# Nanobody recognition of a helix-and-strand face on acylphosphatase

The target is a bacterial acylphosphatase, and the binder is a nanobody (VHH) of 126 residues. Everything below, structures and outcomes alike, is computed; nothing has been measured in an assay.

Target sequence: MTIQNHRLHAFVSGKVQGVFYRASTEEQAKRIGLNGWVRNLTDGRVELVAVGDEDKLKQLLDWCYKGPENASVKDIHAVWDNTSEIYDDFKQRETC

Starting nanobody: QVQLVESGGGLVQAGDSLRLSCAASGRISSNGTLAWFRQAPGKEREFVAAILWGFDLKYYADSVRGRFTISKDNAKNTVNLRMNSLKSEDTAIYYCAAHNSEIIIGGRSEEEYDYWGQGTQVTVSS

Predicted starting complex, target first:
Amino acid sequence: MTIQNHRLHAFVSGKVQGVFYRASTEEQAKRIGLNGWVRNLTDGRVELVAVGDEDKLKQLLDWCYKGPENASVKDIHAVWDNTSEIYDDFKQRETC
Amino acid sequence: QVQLVESGGGLVQAGDSLRLSCAASGRISSNGTLAWFRQAPGKEREFVAAILWGFDLKYYADSVRGRFTISKDNAKNTVNLRMNSLKSEDTAIYYCAAHNSEIIIGGRSEEEYDYWGQGTQVTVSS
């Protein structure tokens, strides 16, 4: 039997850069117990991948729509599915 | 692929409650997003509420927050809209809409939704 995690891949639009969104997402993901990464995109969005339990992914997604105090999230587009992908931490990645 | 049929509209008095239902035929993906929109006479269609099919996460237009509740029943393949404290400005044709390939949160544009029902009329008289 293969152990299956869920993977959330999300793109966050709005006033989400320059407002500590990445750092706050990293903090929240670690607190919840999710691994993956978050980065800025040159088009102004924030992109993230998180892997873990479905309940934990829902918690992170709920938080992502709210964001840190100075952020203004317009929308989030995301997919989630089963994955065998493995991450051992949650970290910020360079802007792409 | 997905067909949507709304029901439950009607004529009610201001302050009343009403429950709309949207029956989906076909497969709703765990990444699906279902929403209610409405169109008042002479106005553009506007977003009302949305719910994620795979997650129990909901969001609302400011004008209905606290009065309307969106819910789903995965077993019946339905999405419902409970409308409390109705006002005359809630008078509109209410449309069920779906996007069956990804989660959309905060998306309020009708162009983000691929499938639409034919609508159900809600009329609120004073």

Residues are numbered sequentially along each chain.

The site poses a mixed chemical problem. One half is a helix face where target L57, L61 and Y65 offer greasy and aromatic surface, with charged E54, K58 and D62 among them. The other half is a strand running from K74 to W80, which offers backbone hydrogen bonds as well as side chains. A binder has to cover the nonpolar surface without stranding the charges, and also satisfy the strand.

The starting design uses all three loops. In CDR1, the S30 backbone and the N31 side chain both hydrogen-bond to target W80, N31 through that residue's backbone. In CDR2, F55 and L57 lie on the helix. In CDR3, I103 and I105 pair backbone to backbone with target A78 and I76, while E102 and E112 hydrogen-bond to target H77.

Each mutant is compared with the parent, meaning the best-ranked design so far. A mutant that ranks better becomes the new parent; otherwise the parent stays.

## 1. Y59→R

The mutation replaces a CDR2 tyrosine with arginine. The mutant ranks worse than the parent, which stays. In the parent, Y59 makes only light contact with target Y65. R59 lies more fully against Y65 and forms a salt bridge with target D62, and the backbone of G107 gains a hydrogen bond to D75. Against that, the D56 backbone loses its hydrogen bond to K58. The contacts do not clearly explain the lower rank, but they show that an added salt bridge is no guarantee of higher predicted affinity.

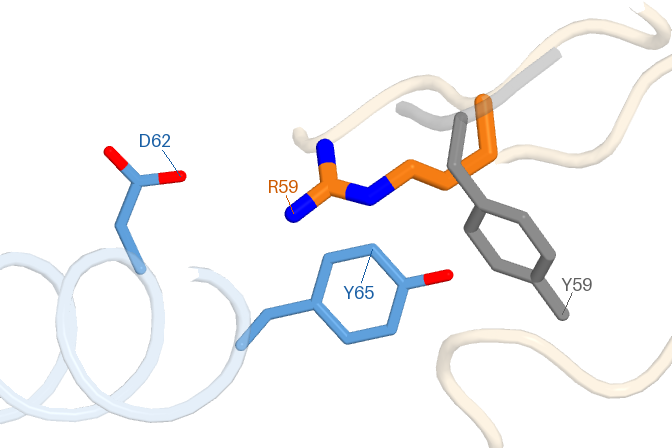
Close-up of Y59→R with target D62 and Y65; the old side chain is gray, the new one orange and the target's residues blue. Here and below, any dashes link polar atoms that lie close in one sampled model; the text counts only contacts that most of the models share.

## 2. N31→W

This mutation puts tryptophan in CDR1 in place of asparagine. Predicted affinity is much lower, and the parent is kept. N31 sits against target V79 and its side chain hydrogen-bonds to the backbone of W80. The model does not settle on a reliable placement for the mutant, so W31 has no contacts worth reading. A likely reason is size: tryptophan is far bulkier than asparagine and cannot replace its amide.

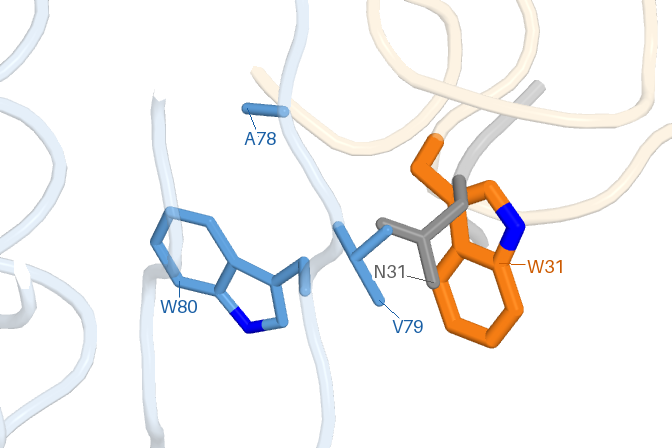
Close-up of N31→W with target A78, V79 and W80.

## 3. N31→S with I104→Y

Here CDR1 receives a serine and CDR3 a tyrosine. The double mutant ranks far lower than the parent, which carries on unchanged. N31 supplies the contacts described above, and I104 rests on target H77. Neither new side chain is placed with confidence. Serine is polar but shorter than asparagine, so it may fail to reach the W80 backbone; whether that or the larger residue at 104 matters more cannot be told from the pair.

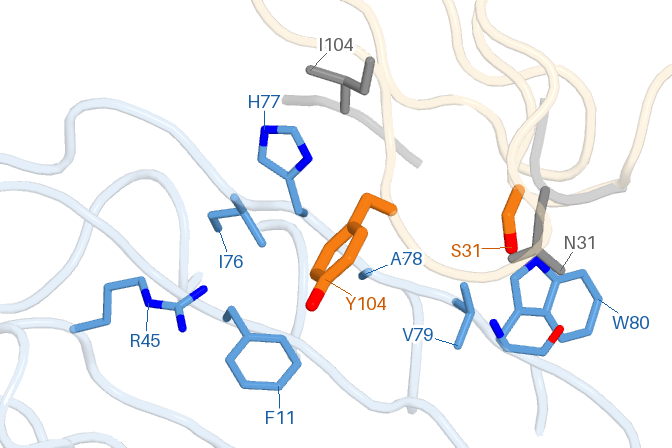
N31→S and I104→Y laid onto the earlier design's pose, with target F11, R45, I76, H77, A78, V79 and W80.

## 4. L52→R with G106→K

Two positively charged side chains enter together, one in CDR2 and one in CDR3. The result ranks far worse, so the parent stays. L52 only grazes target L61, and G106 lies lightly beside Y65, K74 and D75. The predicted pose of the mutant is too uncertain to show new contacts. K106 would bring positive charge near target K74, a plausible cost, though D75 is also close and the two mutations are not separated.

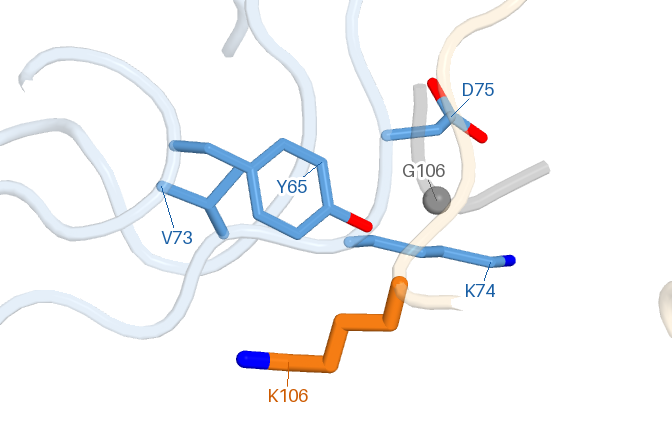
Close-up of G106→K with target Y65, V73, K74 and D75.

## 5. Y59→W with G106→S

This mutant pairs a larger aromatic in CDR2 with a small polar residue in CDR3. Its predicted affinity is much lower than the parent's, and it is not carried forward. Both original residues touch the target only lightly, Y59 at Y65 and G106 at Y65, K74 and D75. With no dependable placement for W59 or S106, the contacts do not explain so large a drop, nor say which mutation causes it.

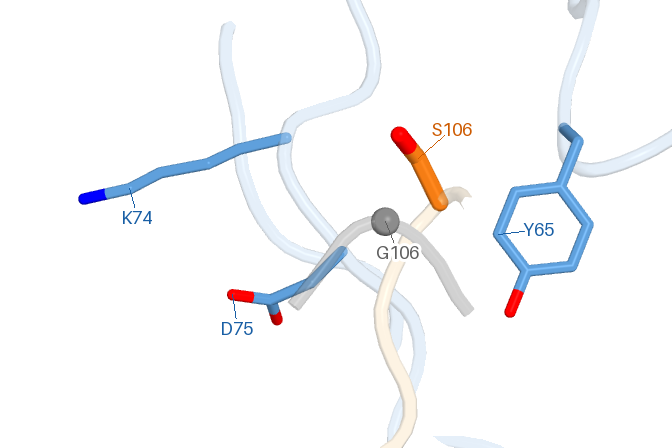
Close-up of G106→S with target Y65, K74 and D75.

## 6. I103→N with G106→E

Both mutations fall in CDR3, swapping a greasy side chain for a polar one and glycine for glutamate. The mutant ranks far below the parent, which remains in place. I103 covers target L61, A78 and W80 while its backbone pairs with A78. None of this can be traced in the mutant, whose pose is unreliable. Polar asparagine probably suits that nonpolar surroundings poorly, but E106, arriving near target D75, may contribute too.

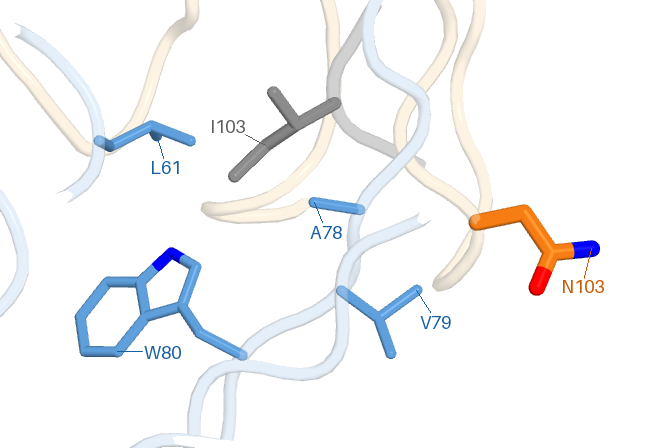
I103→N laid onto the earlier design's pose, with target L61, A78, V79 and W80.

## 7. L52→F with I103→V

CDR2 gains an aromatic ring while the CDR3 isoleucine is trimmed to valine. This combination ranks much worse, and the parent holds its place. F52 now lies on target Y65, as does Y59. V103, however, keeps only slight contact with A78 and V79, losing L61, W80 and the backbone pairing with A78. The new aromatic contacts evidently do not make up for the loss in CDR3, though the pair does not show which mutation starts the shift.

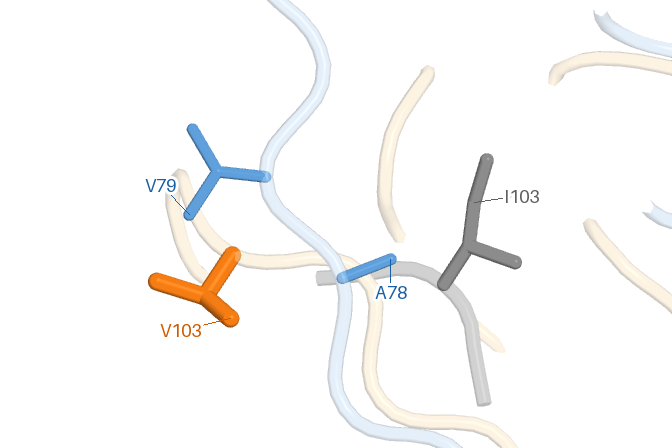
I103→V in the new pose, with the old binder laid onto it and target A78 and V79 shown.

## 8. N31→G with D56→G

Glycine replaces a polar residue in CDR1 and an acidic one in CDR2. Predicted affinity falls steeply, and the parent is retained. N31 loses the side chain that meets V79 and the W80 backbone. D56 uses its own backbone to hydrogen-bond to target K58, which glycine could still do in principle, but the added flexibility may make the loop harder to hold. No trustworthy pose exists to test either idea.

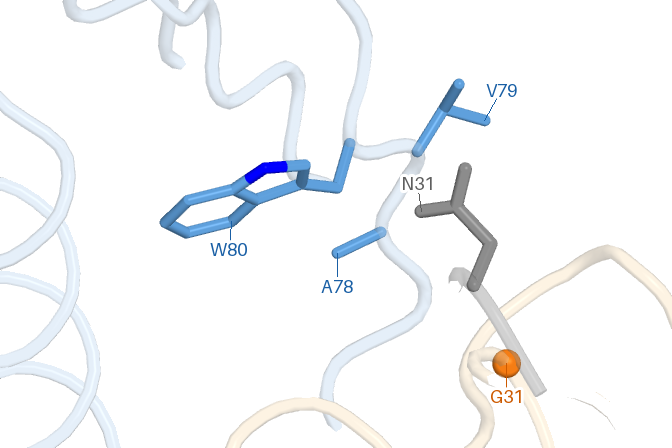
Close-up of N31→G with target A78, V79 and W80.

## 9. D56→E with E102→G

One mutation lengthens an acidic side chain in CDR2; the other removes one from CDR3. The mutant ranks far worse than the parent and is set aside. E102 both hydrogen-bonds to target H77 and lies against it, and glycine has no side chain to do either. That is a reasonable suspect, but the placement is unclear and E56 changes at the same time.

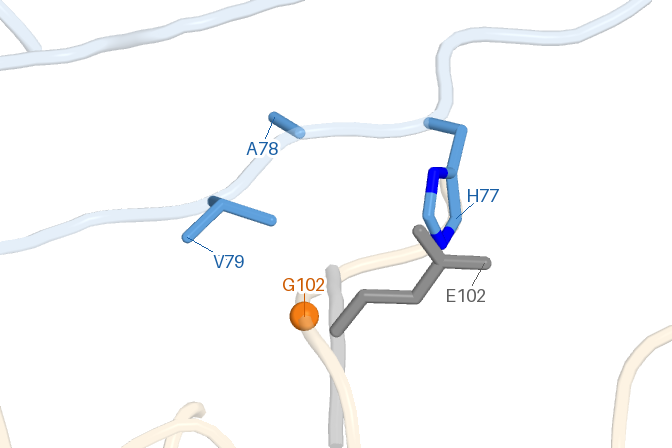
Close-up of E102→G with target H77, A78 and V79.

## 10. F55→Y

A single hydroxyl is added to the CDR2 phenylalanine. The mutant ranks worse, so the parent stays. F55 lies on target L61 and W80. Y55 keeps W80, adds a hydrogen bond to it and touches E54 and K58, but gives up L61; the D56 backbone also loses its bond to K58. The polar hydroxyl may fit poorly beside the greasy part of the helix.

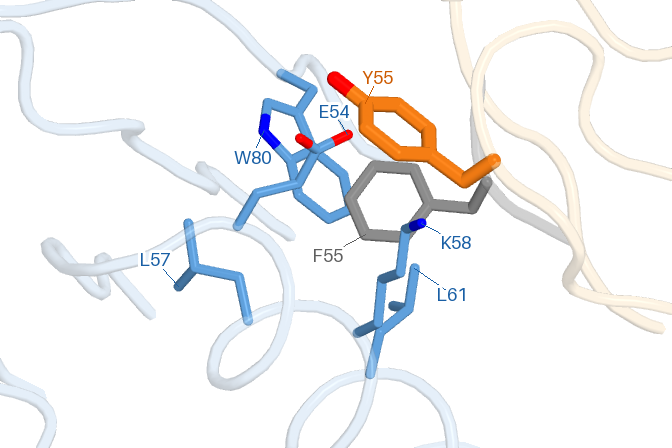
Close-up of F55→Y with target E54, L57, K58, L61 and W80.

## 11. H99→N with E112→A

Both mutations are in CDR3. The double mutant ranks better and becomes the new parent. Residue 99 has no steady target contact before or after. E112 hydrogen-bonds to target H77 but also sits near D75, which carries the same negative charge; A112 touches nothing steadily. Relief of that repulsion probably outweighs the lost hydrogen bond, although H99→N could still contribute indirectly. The backbone bond to K58 now comes from F55 instead of D56.

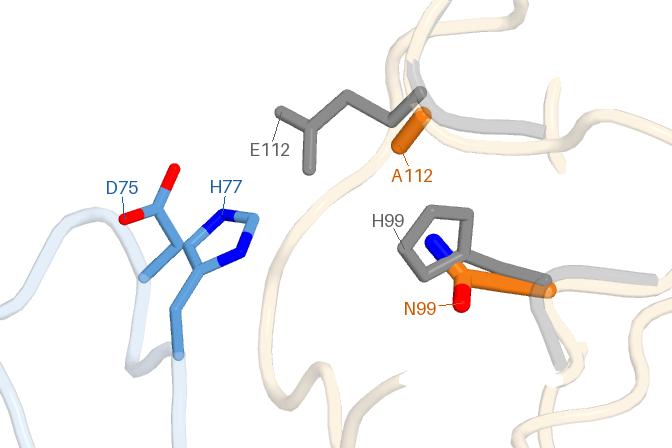
Close-up of H99→N and E112→A with target D75 and H77.

## 12. N31→W

The CDR1 tryptophan is tried again, now on the new parent. It ranks far lower, and the parent is unchanged. This time W31 is placed, lying on target W80 and D81, but the asparagine's contact with V79 and hydrogen bond to the W80 backbone are gone. F55 also loses L61 and its backbone bond to K58, while the G107 backbone gains one to D75. Aromatic surface seems a poor trade for a small polar side chain here.

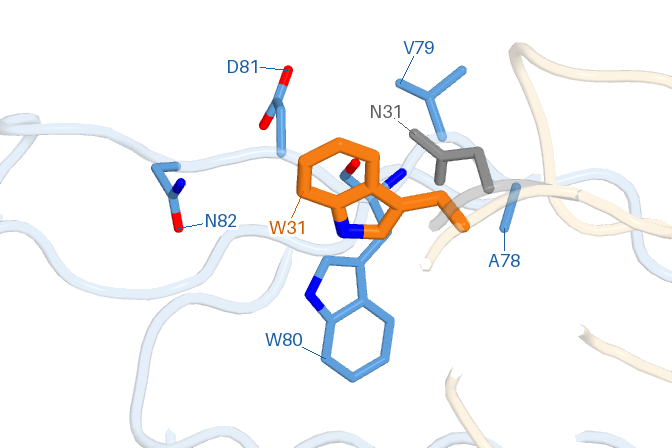
Close-up of N31→W with target A78, V79, W80, D81 and N82.

## 13. F55→W with I105→V

CDR2 receives a larger aromatic, and CDR3 a slightly smaller greasy residue. The mutant ranks level with the parent, which is therefore kept. W55 holds the contacts of F55 with L57, K58, L61 and W80, and adds L8 and E54, including a hydrogen bond to E54, but the backbone bond to K58 is not retained. V105 still covers L61 and Y65 and pairs with I76. Gains and losses appear to balance, though the pair could hide opposing effects.

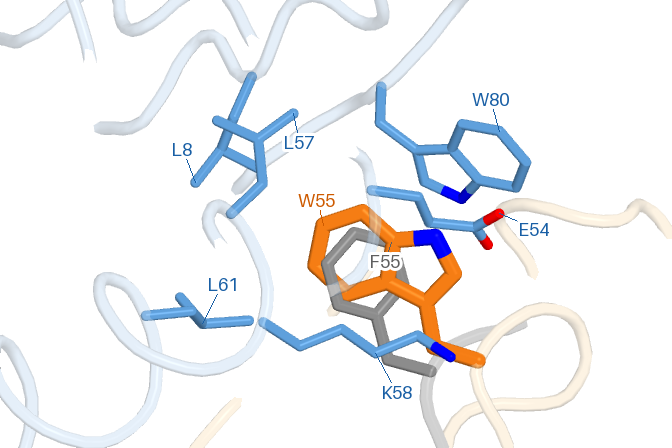
Close-up of F55→W with target L8, E54, L57, K58, L61 and W80.

## 14. N31→W with E102→T

Tryptophan in CDR1 is combined with threonine in CDR3. Predicted affinity is far lower, and the parent remains. N31 and E102 together hold target V79, H77 and W80, and the mutant has no pose clear enough to show what replaces them. Threonine is shorter and uncharged, so it may not reach H77 as glutamate does, but W31 alone already ranks far worse on this parent.

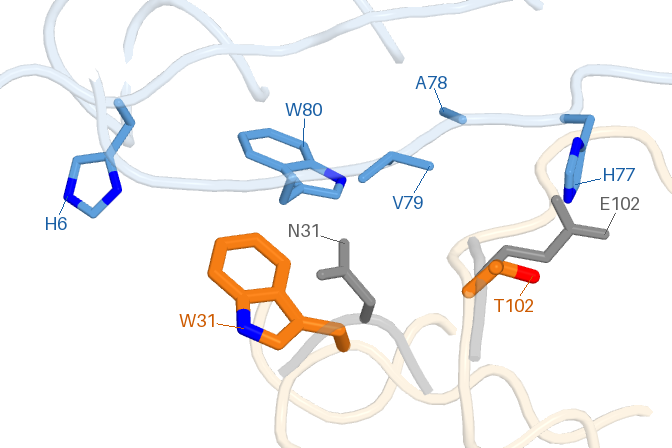
Close-up of N31→W and E102→T with target H6, H77, A78, V79 and W80.

## 15. I105→Y

This mutation exchanges a CDR3 isoleucine for tyrosine. The mutant ranks far better and becomes the parent. Y105 keeps everything I105 provides, namely contact with target L61 and Y65 and backbone pairing with I76, and adds a hydrogen bond to D62. L57 of the binder also reaches D62. The likely advantage is a side chain that is both aromatic and polar, suiting a spot where greasy surface meets an acid.

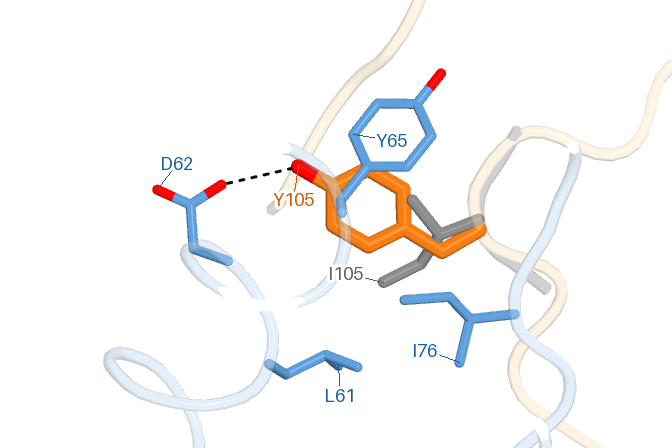
Close-up of I105→Y with target L61, D62, Y65 and I76.

## 16. G54→L with F55→L

Two neighbouring CDR2 residues both become leucine. The mutant ranks far worse, leaving the parent as it was. L54 gains contact with target W80, but L55 covers only K58 and W80, where F55 also reaches E54, L57 and L61. The S30 backbone loses its bond to W80, and L57 lets go of D62, despite extra contacts from Y105. Leucine's smaller, non-aromatic side chain probably covers the helix less well, though L54 may also disturb the loop.

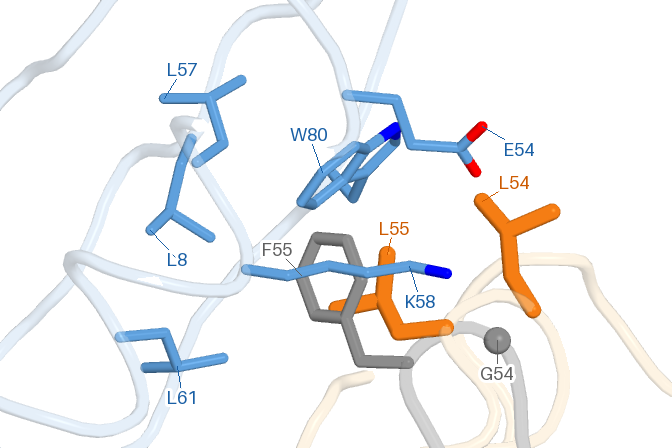
Close-up of G54→L and F55→L with target L8, E54, L57, K58, L61 and W80.

## The final design

The best-ranked design is the starting nanobody with H99→N, E112→A and I105→Y. Its predicted affinity is far higher than the start's, and its modelled interface is confident.

Final nanobody: QVQLVESGGGLVQAGDSLRLSCAASGRISSNGTLAWFRQAPGKEREFVAAILWGFDLKYYADSVRGRFTISKDNAKNTVNLRMNSLKSEDTAIYYCAANNSEIIYGGRSEEAYDYWGQGTQVTVSS

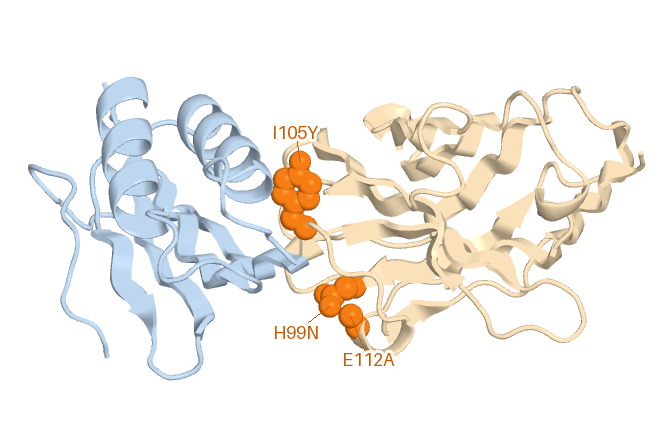
The whole final complex, with the target pale blue, the binder pale orange and the side chains that differ from the start shown as orange spheres.

## What this target wants from a binder

The predictions favor a nonpolar aromatic at binder position 55, against the helix and W80. Phenylalanine serves well and tryptophan looks tolerable, while tyrosine ranks worse; leucine fares badly, but only alongside G54→L. Position 105 favors tyrosine, which covers L61 and Y65 and also reaches D62.

Along the strand, position 31 favors asparagine, small and able to hydrogen-bond to the W80 backbone. Tryptophan there ranks far worse on two parents; serine and glycine are seen only in poor pairs. I103 and E102 look worth keeping for A78 and H77, again on evidence from pairs alone.

The main things to avoid are bulk at position 31 and, probably, negative charge near target D75. Changes at G106 also accompany poor ranks, but never on their own. Finally, a new contact is not a gain in itself: the salt bridge of R59 comes with a worse rank, whereas Y105 adds its hydrogen bond while keeping every contact already there.